Designing a minibinder against a bacterial SHSP domain-containing protein

The target was a bacterial SHSP domain-containing protein, with this sequence: MSTNLQQFRENMTDAWDRLVQGWSQGWNELSRRASGAMTRFGPKRRGDGDEPSRHAQQHALRSSGWGVLAAEVFDDEDRVRVRLEAPGMHKDDLNLTVLDNCLLVRGEKHFEDDRSDGRYRITERAYGVFERSIPLPAAVDSDRAEARYEHGVLRVELPKTAPQGRRRVTVG

The starting binder had this sequence: PSLKEIERMHNESFDKYAARGAKIIEKYERKYDEVAKNVKSPKERDRIEKQLFKDFDREFDALLREYERERDRIEAQ

None of these binders was made or tested, so every structure and outcome below is a prediction.

The first variant changed binder aspartate 46 to threonine and phenylalanine 60 to methionine, both in the second helix. Asp46 had hydrogen-bonded to target Asn4, and Phe60 had rested against target Ala15. The pair ranked far worse than the starting design, which remained the baseline, and no reliable bound structure emerged. Losing either the carboxylate or the aromatic ring could have been responsible.

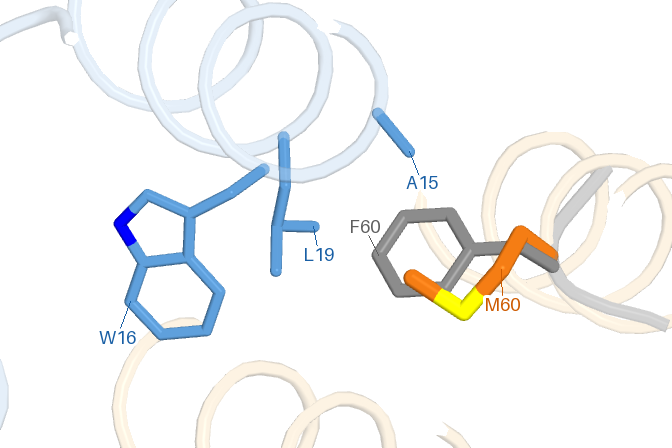
Phenylalanine 60 to methionine, overlaid on the baseline near target Ala15, Trp16 and Leu19, with the old side chain gray, the new one orange and target residues blue. Only one of the repeated predictions is pictured each time, with dashes for its possible hydrogen bonds; some don't hold up in repeat predictions, and the text doesn't count them.

In the binder's first helix, the next variant took histidine 10 to leucine and tyrosine 32 to phenylalanine. His10 had touched target Trp23, Gly26 and Leu30 and hydrogen-bonded to the Trp23 backbone, while Tyr32 lay against target Leu5 and Phe8. This combination came out far behind in the prediction and could not be placed with confidence. Both swaps removed polar groups, but their effects could not be separated here.

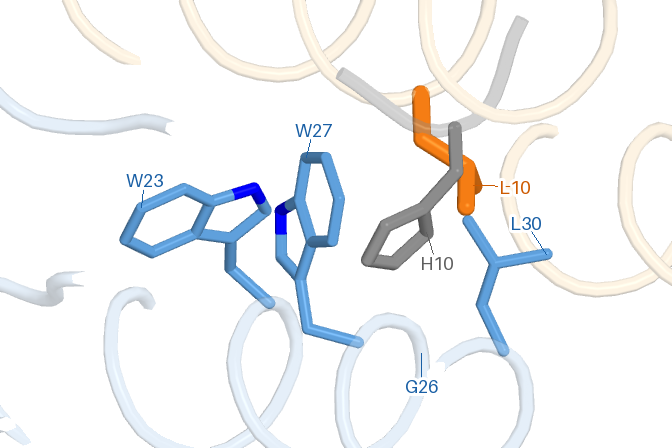
Histidine 10 to leucine beside target Trp23, Gly26, Trp27 and Leu30.

Another variant changed only histidine 10 to serine, at that same contact with target Trp23. It ranked worse, with no dependable binding arrangement. Serine can form hydrogen bonds, but was probably too short to reach the target backbone or cover the same surface.

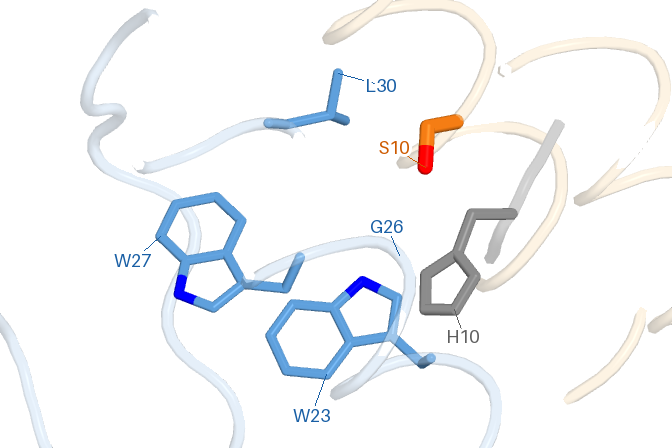
Histidine 10 to serine beside target Trp23, Gly26, Trp27 and Leu30.

Next came alanine 22 to glutamate with phenylalanine 53 to valine. Ala22, in the first helix, had only grazed target Trp16, and Phe53, in the second, had contacted target Phe8 and Asn11. The modelled interface improved, and both swaps entered the baseline. Glu22 now lay against Trp16 and Val53 kept the Phe8 contact, while binder Glu29 traded a salt bridge with target Arg9 for contact with Phe8. Longer reach at position 22 or more room around Phe8 may have helped.

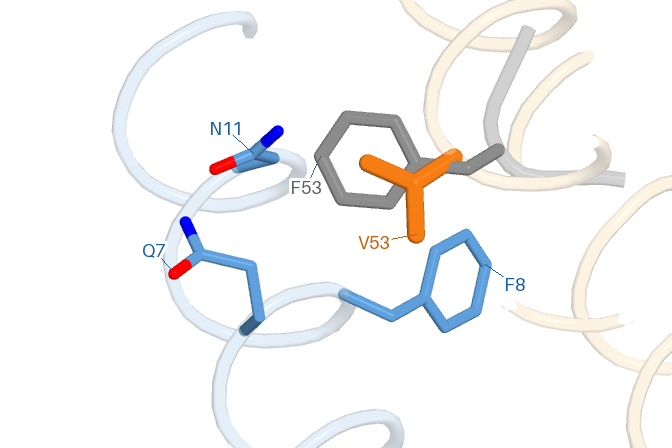
Phenylalanine 53 to valine near target Gln7, Phe8 and Asn11.

Swapping tyrosine 28 to leucine altered a first-helix residue that also leaned on target Phe8. The predicted effect was negative. Leu28 still touched Phe8, so the contacts offered little explanation, though two aromatic rings may have fitted together better.

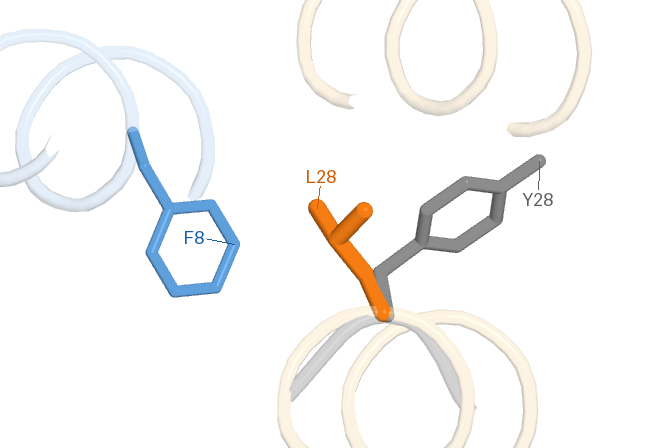
Tyrosine 28 to leucine next to target Phe8.

In the second helix, aspartate 61 to lysine was paired with leucine 64 to methionine. Asp61 had formed a salt bridge with target Arg18, and Leu64 had sat against target Arg18 and Leu19. The variant ranked worse. Met64 kept both neighbours, whereas Lys61 found no lasting partner. Placing a positive charge near arginine was the likelier cause, although it was not tried alone.

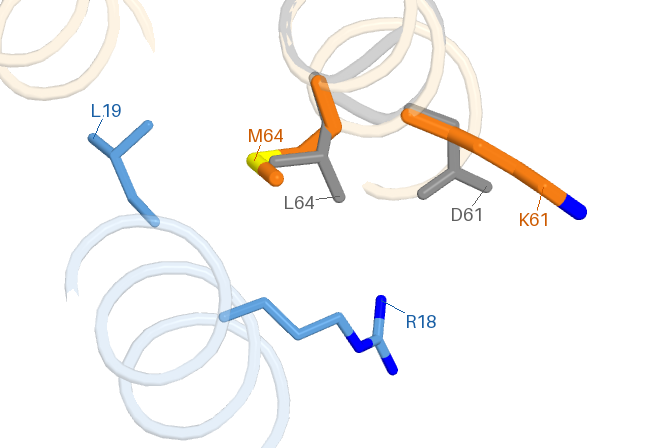
Aspartate 61 to lysine and leucine 64 to methionine opposite target Arg18 and Leu19.

Alanine 18 to isoleucine enlarged a first-helix residue that had just brushed target Trp16 and Leu19. The design ranked far worse, and its position on the target became uncertain. The light contact may have reflected a tight space with no room for a branched side chain.

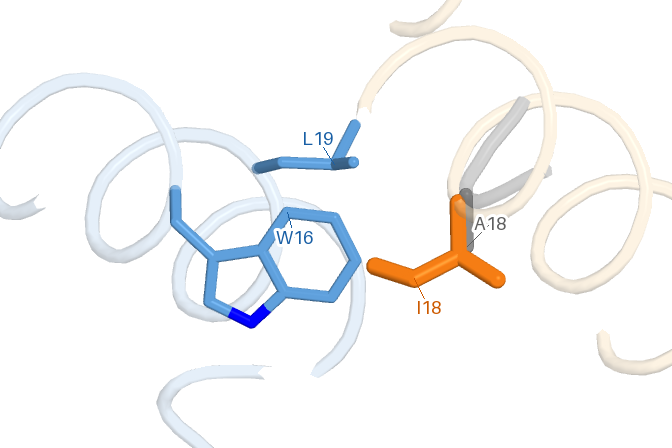
Alanine 18 to isoleucine, overlaid on the baseline near target Trp16 and Leu19.

Alanine 18 to methionine put a flexible chain at the same spot. It came out behind the baseline, again without a trustworthy complex. Flexibility perhaps softened the penalty relative to isoleucine, but both results suggested that this position needed to stay small.

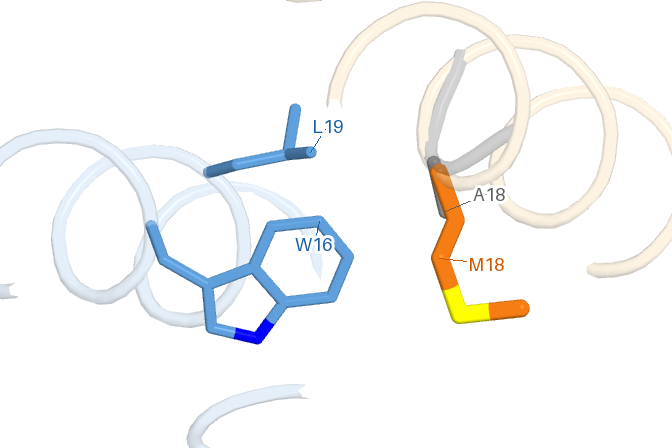
Alanine 18 to methionine, overlaid on the baseline near target Trp16 and Leu19.

The following variant combined histidine 10 to tyrosine with tyrosine 67 to phenylalanine. From different helices, both original residues had hydrogen-bonded to the backbone of target Trp23, and Tyr67 also touched target Leu19 and Gly22. The modelled interface deteriorated. Tyr10 met target Gly26 and Leu30, and Phe67 met Leu19, Gly22 and Trp23, but neither bonded to that backbone. Ring packing apparently could not replace the polar links.

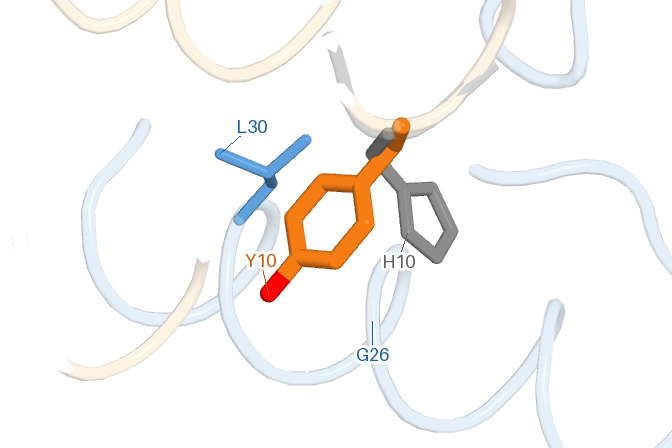
Histidine 10 to tyrosine beside target Gly26 and Leu30.

On its own, tyrosine 67 to methionine replaced the ring lying over target Leu19 and Gly22. The predicted effect was negative, and the binding geometry was left unresolved. Like phenylalanine, methionine lacks a hydroxyl, consistent with a role for the hydrogen bond to target Trp23.

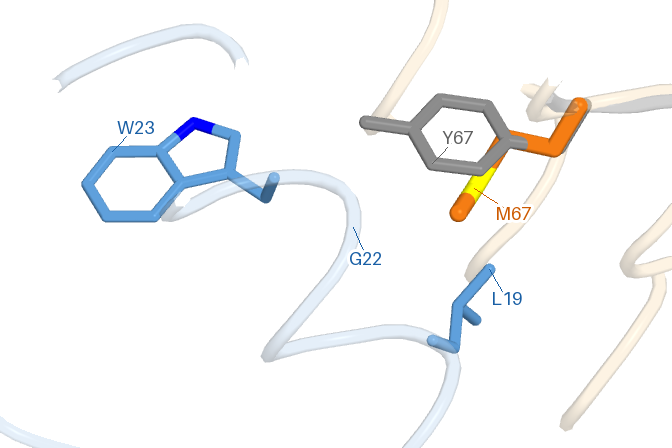
Tyrosine 67 to methionine, overlaid on the baseline near target Leu19, Gly22 and Trp23.

Glutamate 49 to glycine removed a second-helix side chain that had touched and hydrogen-bonded to target Asn4. This variant ranked worse and gave no reliable placement. Besides giving up that bond, glycine may have loosened the helix.

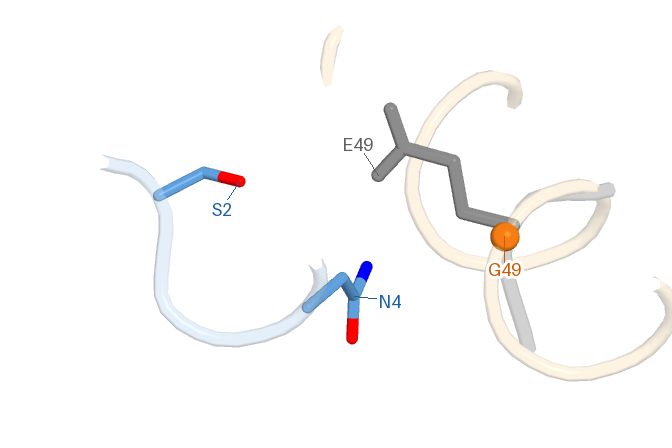
Glutamate 49 to glycine, overlaid on the baseline near target Ser2 and Asn4.

Tyrosine 32 to phenylalanine then returned as a single swap. In the current baseline, Tyr32 contacted target Asn4, Leu5 and Phe8 and hydrogen-bonded to the backbone of Asn4 and Leu5. The variant came out ahead in the prediction and became the baseline. Phe32 kept the packing without the hydrogen bonds, which perhaps had not repaid the cost of taking a hydroxyl out of water. This also pointed to Leu10 as the problem in the earlier pair, though the baseline had since changed.

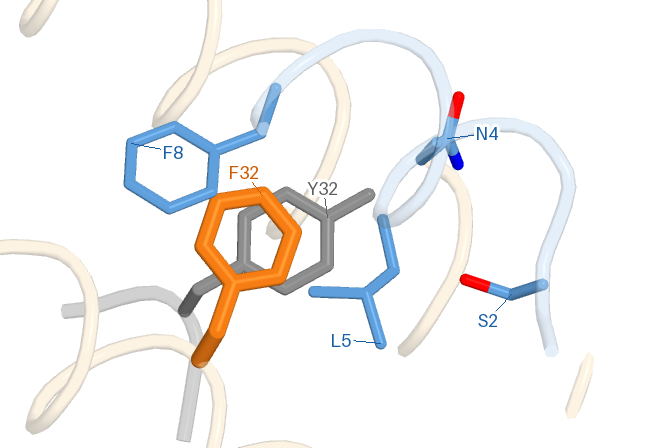
Tyrosine 32 to phenylalanine among target Ser2, Asn4, Leu5 and Phe8.

Near the end of the second helix, glutamate 75 to leucine changed a residue whose only link was a hydrogen bond from its own backbone to target Arg33. The swap ranked better and was carried forward. Leu75 retained that bond and added contacts with target Gly26 and Leu30, probably covering a nonpolar patch that suited glutamate poorly.

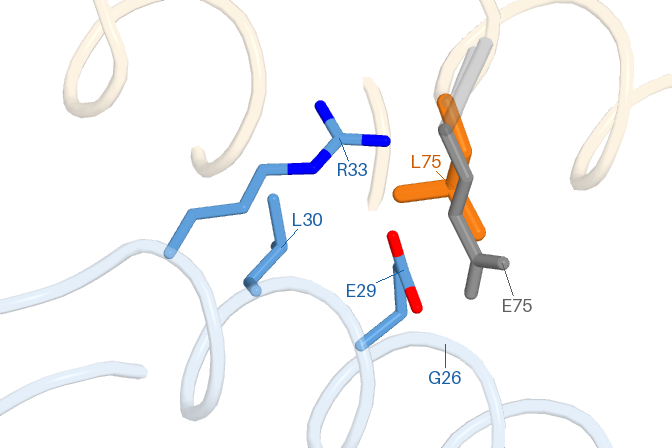
Glutamate 75 to leucine near target Gly26, Glu29, Leu30 and Arg33.

Phenylalanine 56 to alanine trimmed a second-helix ring that had spanned target Phe8, Asn11, Met12 and Ala15. The predicted effect was roughly neutral, and the baseline kept Phe56. Ala56 still touched Phe8 and Met12, and binder Asp46 lost a backbone hydrogen bond to target Asn4. Binder Phe60, however, picked up target Met12 and Trp16, which may have compensated.

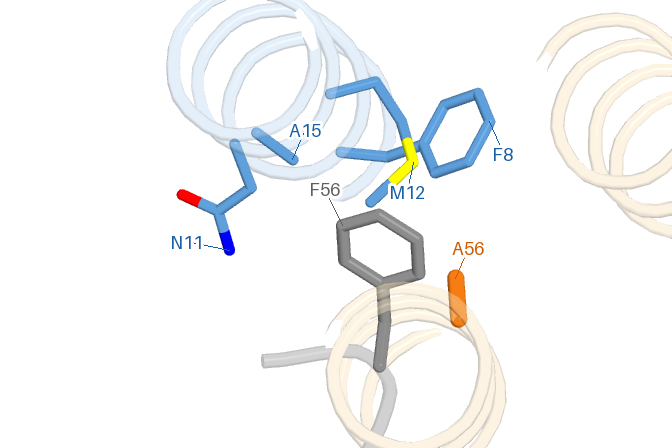
Phenylalanine 56 to alanine facing target Phe8, Asn11, Met12 and Ala15.

Phenylalanine 56 to isoleucine altered the same site, together with phenylalanine 60 to tyrosine one turn along, where Phe60 had contacted target Ala15 and Leu19. The modelled interface deteriorated. Ile56 reached only target Phe8 and Met12, and Tyr60 only Ala15. Since alanine had been tolerated at position 56, isoleucine's branching or the new hydroxyl in nonpolar surroundings seemed likelier causes than the missing ring alone.

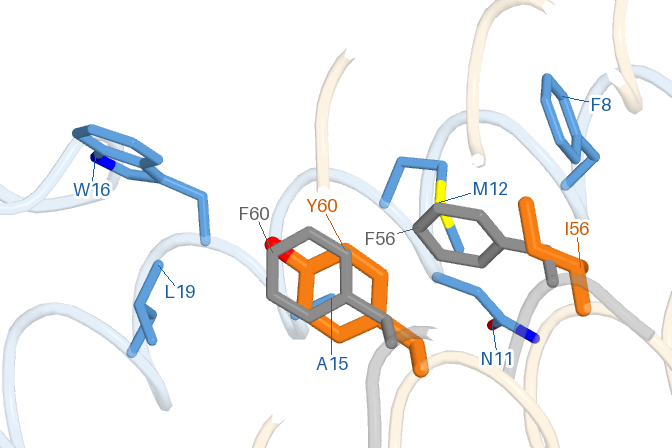
Phenylalanine 56 to isoleucine and phenylalanine 60 to tyrosine along target Phe8, Asn11, Met12, Ala15, Trp16 and Leu19.

The best design carried Glu22, Phe32, Val53 and Leu75. It ranked far better than the start and had a confidently predicted interface, in which binder Glu22 now formed a salt bridge with target Arg54. Its sequence was: PSLKEIERMHNESFDKYAARGEKIIEKYERKFDEVAKNVKSPKERDRIEKQLVKDFDREFDALLREYERERDRILAQ

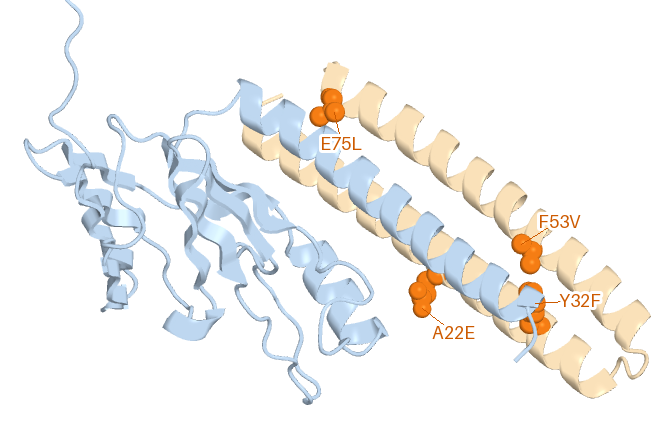
The whole final complex, with the target pale blue, the binder pale orange and side chains that differ from the start as orange spheres.

Overall, the predictions favored a binder that covered the target's helical face from Leu5 to Leu30 with mostly nonpolar side chains. Around target Phe8, that meant aromatic Tyr28 and Phe32, with the smaller Val53 favored in combination with Glu22. Further along, binder Phe60 and Leu64 met target Leu19, and Leu75 covered target Gly26 and Leu30. Position 56 did not need its ring, despite its broad contact.

The predictions also favored keeping particular polar groups: binder His10 and Tyr67 for the backbone of target Trp23, Glu49 near the target's N-terminus, and probably Asp61 opposite target Arg18. They argued against bulk at position 18, glycine at 49, replacing the histidine at 10 and, less certainly, a positive charge at 61 or a substitute for phenylalanine at 60.